Student: What is the target, and where is its site?

Tutor: It is a FabZ family 3-hydroxyacyl-ACP dehydratase from Buchnera aphidicola. The site spans helices, strands and neighbouring loops.

Student: The target sequence is: MIFFFFGHFPKKYIFPGVLIVESIAQSSGFLLMYSKKNTAFSNKICGLTGIYKTSFINPVYPGDQMIVESYFKKELSGIYVFSGIVMVKKKIVCRSTISLALL

The starting binder, a nanobody, is: DVQLVESGGGLVQPGGSLRLSCAASGFTSSINAMGWFRQAPGKEREFIGSINLRVNPIFYAVSEKGRFTISRDNSKNTLYLQMNSLRPEDTAVYYCAAEARLSGGRSEFYWGQGTLVTVSS

Co-folded model of the target and the binder:
């Protein structure tokens, strides 16, 4: 069986949901660094500690432009909880709740 | 190590426009995302937005009403902030930030020294 380089690739691939959630985690990491009032800008490390309520509402295709919004929800014992919404062309494609920790 | 240098700040009249640039250098292959912050005198640091250099999730701070646009060049080592319809309350030091992805789902953050934008008539 010969695989052709042109015209035989599938027309559409669905962008992986884990990378959609990763966009929320990345956006939330920037927000976490912002919320540290008067903290020195030393190179701080953070890590994803949890993914909770996640819904993939519409498919995302390679080449789509995602608009990611992250909202700080709460902190409990050094765990920072964020909610996130991802949109493509003004349609919601994902909602998720995640947590980060400063390491 | 990653080094970030902001430029393009200055004095601008209300209603004017300004484009800020952030040049990244050093071990830039580790950079996964870049973003902008600002801090006005006596205020907390405010997140403006960021962009993923490997996929293109673009997002804006909730307080922005479409006046600011984040973009990058094709080299992906320079981040821009286009600011339109500037107001005196946009007066602040503007900082560029970068996220370097570490193993195990961890990230390390870098930021520059900032560039001053003054909006005054």
């Amino acid at each position: 069986m010969i695989f052709f380089f042109f015209g035989h690739f599938p027309k559409k691939y669905i962008f992986p949901g884990v990378l959609i959630v990763e966009s929320i985690a990345q956006s939330s990491g920037f927000l976490l660094m912002y919320s540290k009032k008067n903290t020195a800008f030393s190179n701080k490390i953070c890590g994803l500690t949890g993914i909770y309520k996640t819904s993939f509402i519409n498919p995302v295709y390679p080449g789509d432009q995602m608009i990611v919004e992250s909202y700080f929800k709460k902190e409990l014992s050094g765990i920072y909880v964020f909610s996130g919404i991802v949109m493509v062309k003004k349609k919601i494609v994902c909602r998720s709740t995640i947590s980060l920790a400063l390491l | 190590d990653v080094q970030l240098v902001e430029s393009g700040g200055g004095l601008v009249q209300p209603g004017g426009s300004l484009r800020l640039s952030c040049a990244a250098s050093g071990f830039t292959s580790s950079i996964n995302a870049m973003g902008w912050f600002r801090q006005a005198p006596g205020k907390e640091r405010e997140f403006i937005g960021s962009i993923n250099l490997r996929v293109n999730p673009i997002f804006y701070a909730v307080s922005e009403k479409g006046r600011f646009t984040i973009s990058r060049d094709n080299s992906k080592n320079t981040l821009y902030l286009q600011m339109n319809s500037l107001r005196p309350e946009d007066t602040a030091v503007y900082y560029c930030a970068a996220e370097a992805r570490l193993s195990g789902g961890r990230s390390e953050f870098y930021w520059g020294q900032g560039t001053l934008v003054t909006v005054s008539s």

Tutor: All structures and binding outcomes here are computed, not measured. Numbering is sequential along each chain and follows no antibody scheme. Each step mutates the template, the best design so far. At first that is the starting nanobody, which has no reliably predicted position on the target.

Student: Should I expect Gly105His to boost binding?

Tutor: Yes, a boost is predicted. The nanobody now takes a defined pose, with His105 in CDR3 making a backbone-to-backbone hydrogen bond to target Leu48. That bond needs no side chain, so histidine may help by making the loop less flexible than glycine does. His105 enters the template.

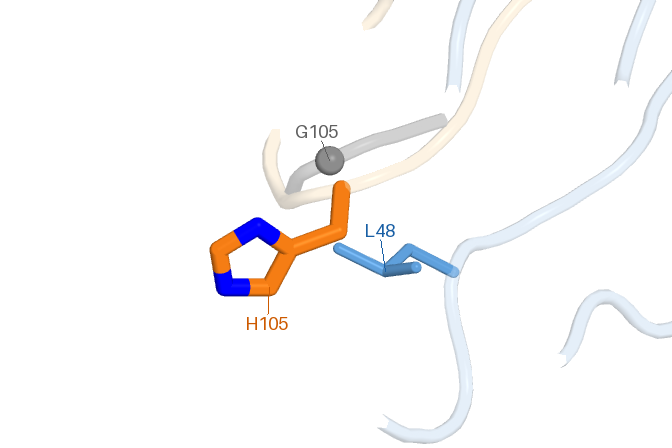
Gly105His is shown near target Leu48, with the old side chain gray, the new one orange and target residues blue. In every panel, a dashed line is a polar contact in that particular model; the text goes by what most predictions agree on, which may be fewer bonds.

Student: Any binding penalty from Leu102Gly?

Tutor: Yes, a large predicted penalty. Leu102 in CDR3 rests against target Ile45, and with glycine the pose becomes uncertain. Losing a hydrophobic contact and loosening the loop could both contribute.

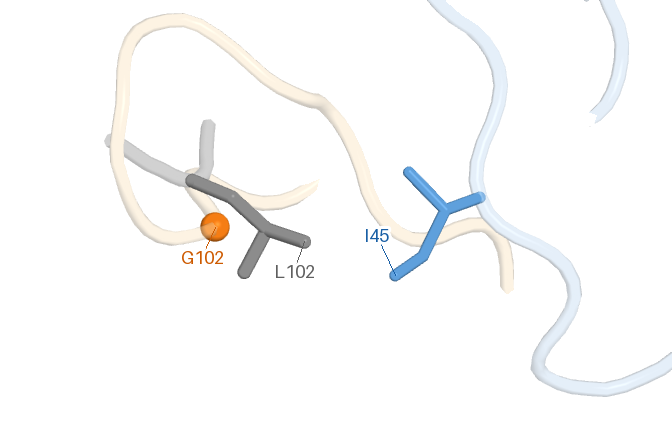
Leu102Gly is shown with target Ile45.

Student: Does Phe109Ala compromise recognition of the target?

Tutor: Yes, predicted recognition is severely compromised. Phe109 in CDR3 nestles against target Gly29, Phe30, Met33 and Cys46, and its backbone hydrogen-bonds to that of target Lys44. Alanine gives no dependable pose, probably because a methyl group cannot fill this largely nonpolar space.

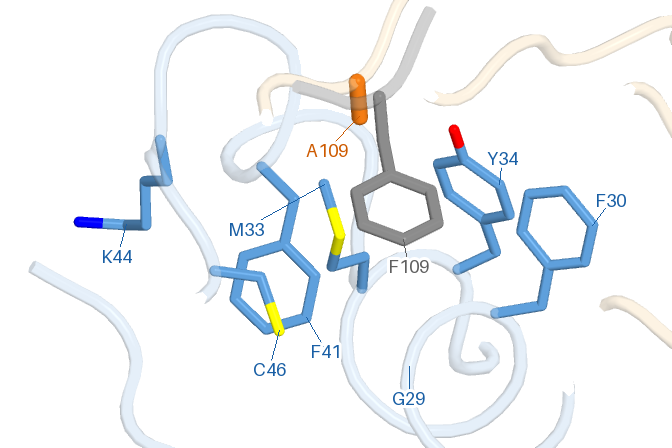
Phe109Ala is shown among target residues including Gly29, Phe30, Met33 and Cys46.

Student: In your opinion, does Arg106Lys push affinity up or down?

Tutor: Down, in the prediction. Arg106 in CDR3 lies against target Leu103, and so does lysine. Both the contact and the positive charge survive, so neither explains the decline.

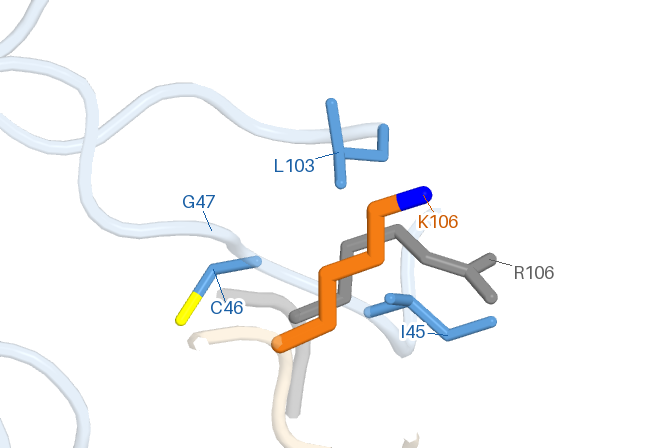
Arg106Lys is shown with target Ile45, Cys46, Gly47 and Leu103.

Student: Briefly, what do Ser107Val and Phe109Tyr together do to binding?

Tutor: They impair predicted binding. In the template, Ser107 pairs its backbone with target Cys46, while Phe109 occupies the nonpolar patch. The double mutant cannot be placed reliably. Valine's branching or tyrosine's hydroxyl might fit poorly, but this step cannot separate them.

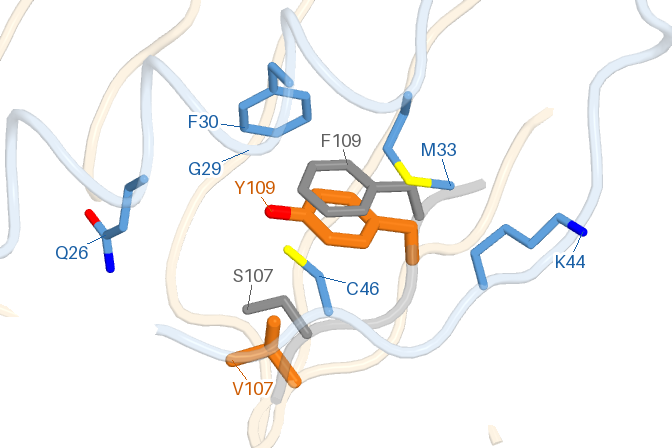
Ser107Val and Phe109Tyr are shown with target Gln26, Gly29, Phe30, Met33, Lys44 and Cys46.

Student: Should I expect Ala97Gln to boost binding?

Tutor: No, expect a steep decline. Ala97, at the base of CDR3, touches target Phe30, and glutamine leaves the pose unresolved. A longer, polar side chain probably lacks room beside that ring.

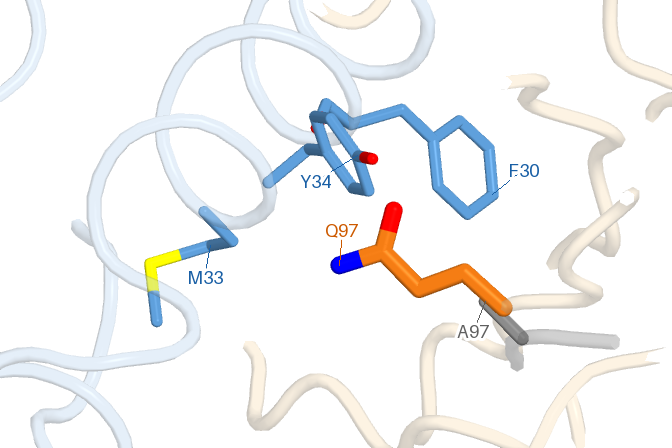
Ala97Gln is shown with target Phe30, Met33 and Tyr34.

Student: Any binding penalty from Leu102Arg?

Tutor: Yes, a penalty is predicted. Leucine's contact with target Ile45 gives way to an uncertain pose. A charged group is plausibly a poor partner for that hydrocarbon side chain.

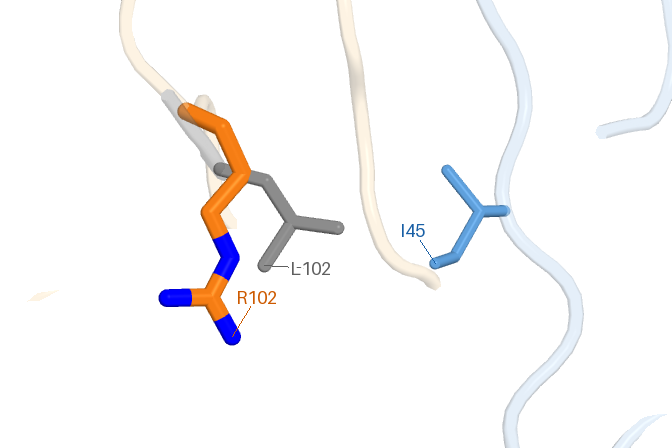
Leu102Arg is shown with target Ile45.

Student: Does Ser107Ile compromise recognition?

Tutor: Yes, modelled recognition suffers badly. Ser107 shares a backbone hydrogen bond with target Cys46, whereas isoleucine yields no trustworthy placement. A bulky, branched side chain may hinder the backbones' approach, which would also fit the step containing valine.

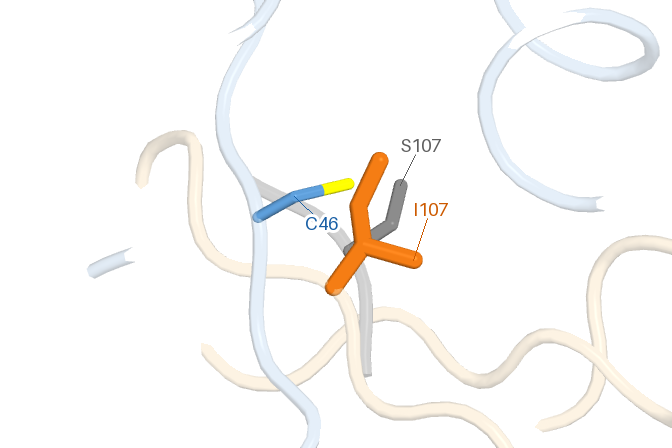
Ser107Ile is shown with target Cys46.

Student: I'd welcome your opinion on whether Ile58Met pushes affinity up or down.

Tutor: Up, as computed. Ile58 in CDR2 sits against target Met66, while methionine only grazes it, so the contacts don't explain the gain. Met58 joins His105 in the template.

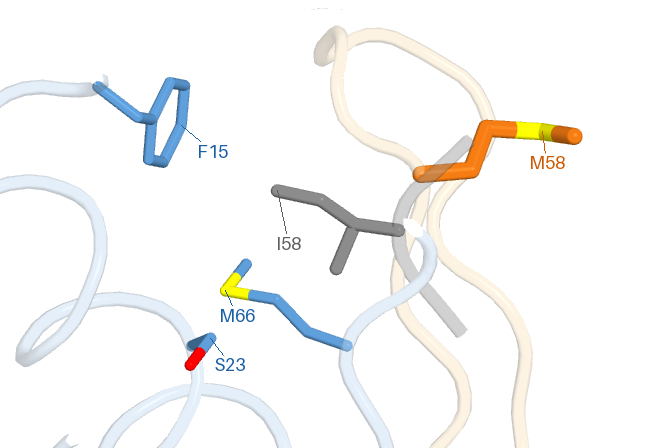
Ile58Met is shown with target Phe15, Ser23 and Met66.

Student: Briefly: Phe109Trp and binding?

Tutor: It greatly impairs predicted binding. In this template, Phe109 touches target Tyr34 as well as Gly29, Phe30, Met33 and Cys46. Tryptophan produces no settled pose, suggesting that its double ring is too large for the space.

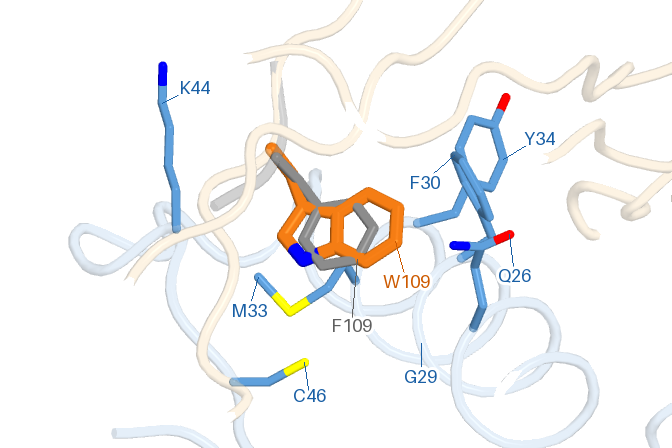
Phe109Trp is shown among target residues including Phe30, Met33, Tyr34 and Cys46.

Student: Should I expect Phe109Leu to boost binding?

Tutor: No, expect a large decline. Leucine keeps the hydrophobic character suited to target Phe30 and Met33, yet the pose becomes unreliable. The patch seems to need phenylalanine's particular size and flat shape.

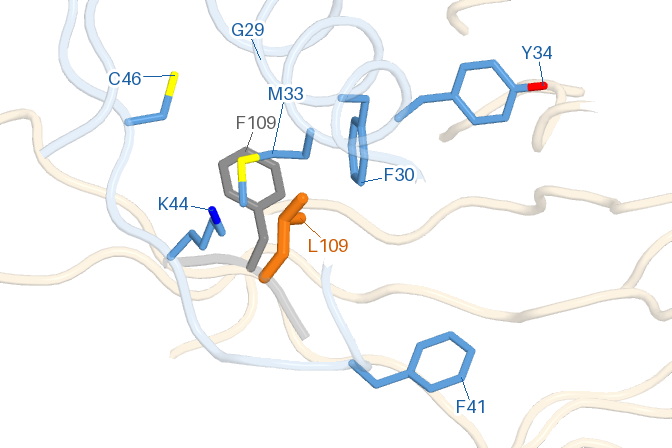
Phe109Leu is shown among target residues including Phe30, Met33, Tyr34 and Phe41.

Student: Any binding penalty from Ala97Tyr?

Tutor: Yes, a heavy one is predicted. Ala97 now fits against target Phe30 and Tyr34, and tyrosine gives no clear placement. As with glutamine, crowding is the likely cause, even with aromatic neighbours.

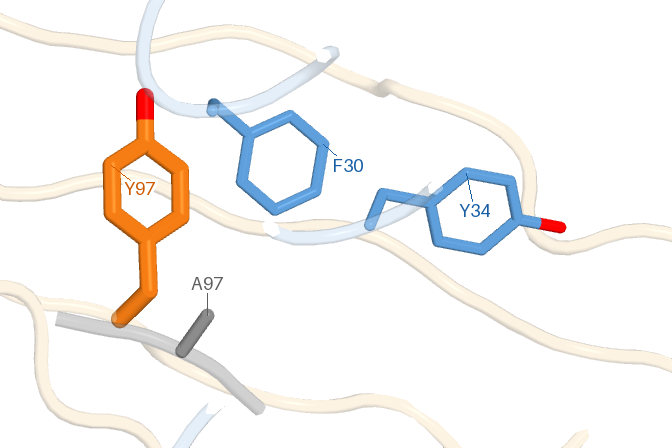
Ala97Tyr is shown with target Phe30 and Tyr34.

Student: Does Arg106Glu compromise recognition?

Tutor: Yes, predicted recognition falls sharply. Arginine leans on target Leu103, while glutamate leaves the pose in doubt. Charge reversal may matter, but lysine also loses ground, so arginine's length or shape probably counts too.

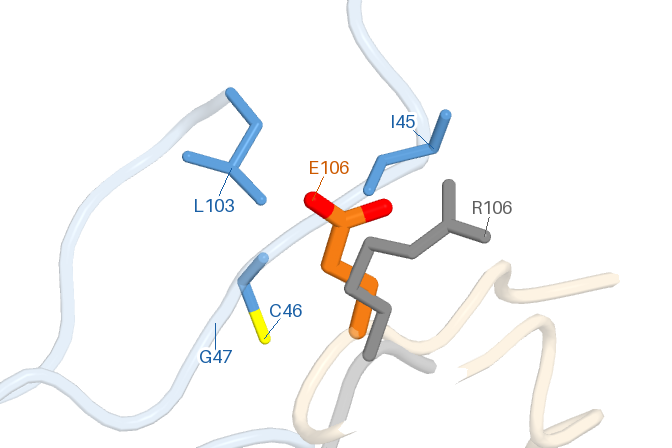
Arg106Glu is shown with target Ile45, Cys46, Gly47 and Leu103.

Student: Would you say Leu102Arg pushes affinity up or down on the template carrying Met58?

Tutor: Far down, by prediction. Leucine still contacts target Ile45, and arginine again leaves the nanobody without a convincing pose. The apparent preference for a nonpolar partner persists.

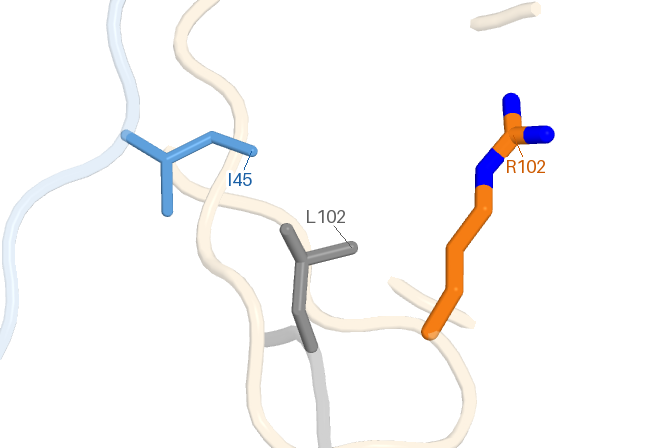
Leu102Arg is shown beside target Ile45.

Student: Briefly: Ser50Trp and binding?

Tutor: It impairs modelled binding. Ser50 in CDR2 touches target Phe30, and tryptophan additionally reaches target Ser23, Gln26, Ser27 and Val68. Elsewhere, binder Trp111 gains contacts with target Met33 and Lys37. However, binder Ala33 parts from target Gln26, binder Glu44 parts from target Lys36, and binder Arg45 loses its hydrogen bond to the backbone of target Asn38. The bulky ring seems to shift the nanobody, costing more than the added packing returns.

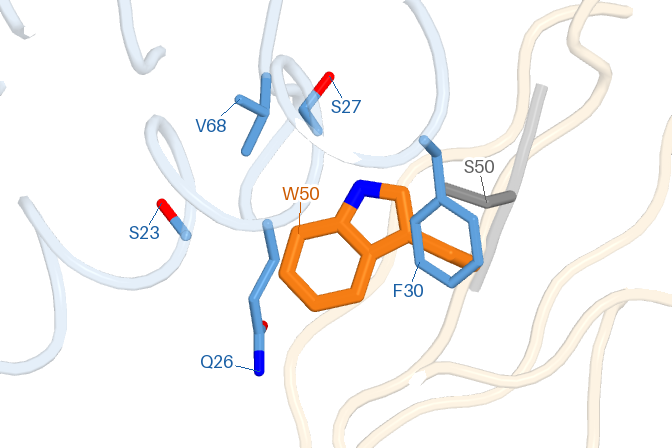
Ser50Trp is shown with target Ser23, Gln26, Ser27, Phe30 and Val68.

Student: Should I expect Arg106His to boost binding?

Tutor: No, expect a major decline. Arginine's contact with target Leu103 gives way to an ill-defined pose. Histidine is shorter and mostly neutral and, like lysine and glutamate, lacks the guanidinium group that may matter here.

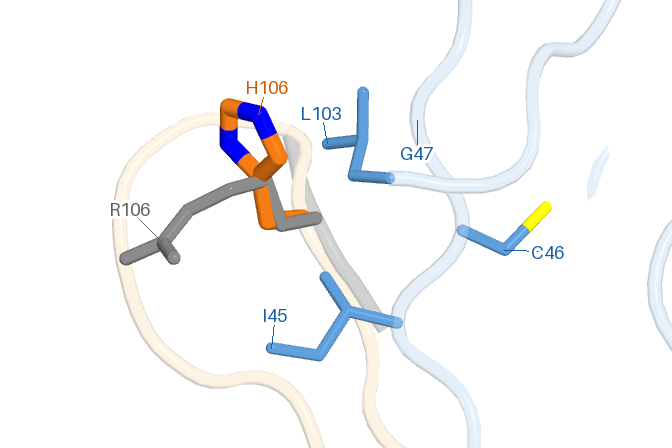
Arg106His is shown with target Ile45, Cys46, Gly47 and Leu103.

Student: Any binding penalty from Pro57Ala?

Tutor: None; it's a predicted bonus. Pro57 in CDR2 only brushes target Gln65 and Met66, whereas alanine settles against Met66. Backbone-to-backbone hydrogen bonds appear between binder Asn56 and target Met66, and between binder Met58 and target Val68. Binder Phe59 also gains contact with target Ser27. Removing proline's ring probably lets this segment align with the target strand. Ala57 enters the template.

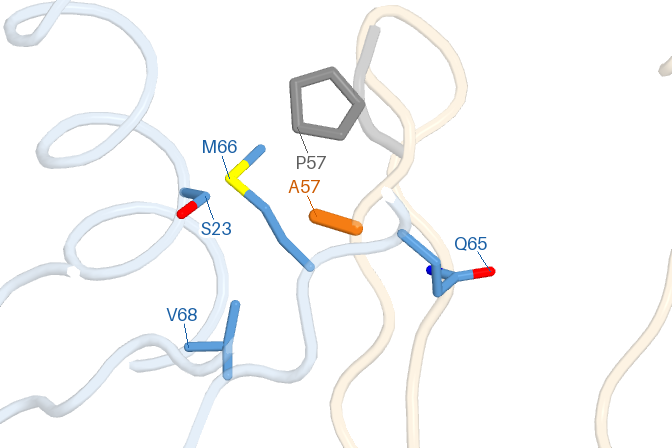
Pro57Ala is shown with target Ser23, Gln65, Met66 and Val68, with the old binder laid onto the new pose.

Student: Do Asn56Pro and Phe59His together compromise recognition?

Tutor: No, predicted recognition improves. Binder Asn56 hydrogen-bonds to the backbones of target Gly63 and Asp64 and rests against Asp64 and Gln65. Proline trades those contacts for packing against target Phe15, while keeping its backbone's hydrogen bonds to target Gln65 and Met66.

Binder Phe59 touches target Ser27, Leu31, Val68 and Glu69. Histidine keeps Ser27 and Val68 and exchanges the others for target Ser70. Binder Ser50 also gains a hydrogen bond to target Gln26. Proline may steady the loop, and polar histidine may suit the serines, but neither mutation can be credited alone. Both enter the template.

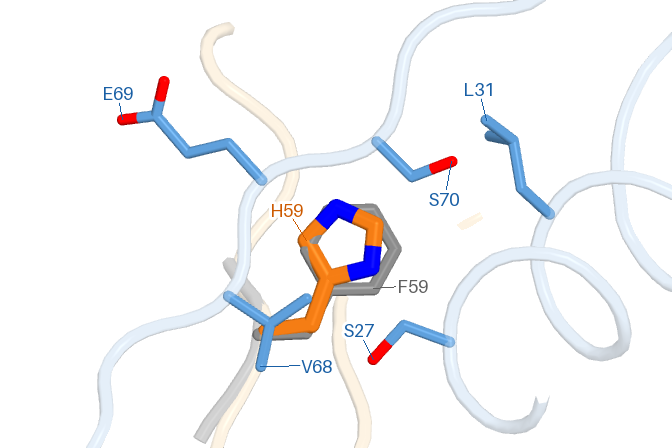
Phe59His is shown with target Ser27, Leu31, Val68, Glu69 and Ser70.

Student: Which design is best overall?

Tutor: The one carrying Asn56Pro, Pro57Ala, Ile58Met, Phe59His and Gly105His. It is predicted to bind far better than the start, with a confidently modelled interface. Its sequence is: DVQLVESGGGLVQPGGSLRLSCAASGFTSSINAMGWFRQAPGKEREFIGSINLRVPAMHYAVSEKGRFTISRDNSKNTLYLQMNSLRPEDTAVYYCAAEARLSGHRSEFYWGQGTLVTVSS

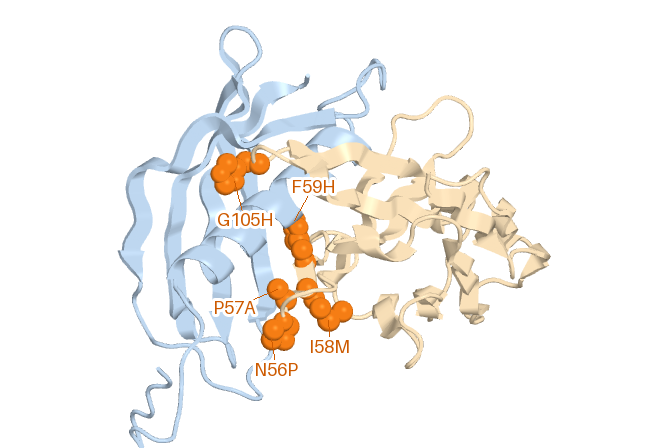
The whole final complex is shown with the target pale blue, the binder pale orange and side chains that differ from the start as orange spheres.

Student: What does this target want from a binder?

Tutor: The predictions favor backbone pairing along two target strands, with hydrophobic packing on a helix. In CDR3, His105, Ser107 and Phe109 bond to the backbones of target Leu48, Cys46 and Lys44, respectively. In CDR2, Pro56 and Met58 pair with the strand bearing target Met66 and Val68. The target's helical Phe30 and Tyr34 are covered by binder Ala97 and Phe109, along with framework Phe37, Phe47 and Trp111, whose importance is untested.

For the binder's side chains, they favor phenylalanine at 109, hydrophobic leucine at 102, arginine at 106, histidine over glycine at 105, and small residues at 50, 97 and 107. CDR2 does best with alanine at 57, methionine at 58, and Pro56 and His59 together.

They argue against bulk at the small positions, glycine or arginine at 102, proline at 57, and even close substitutes for Phe109 or Arg106. Extra contacts deserve caution when they displace others across the interface.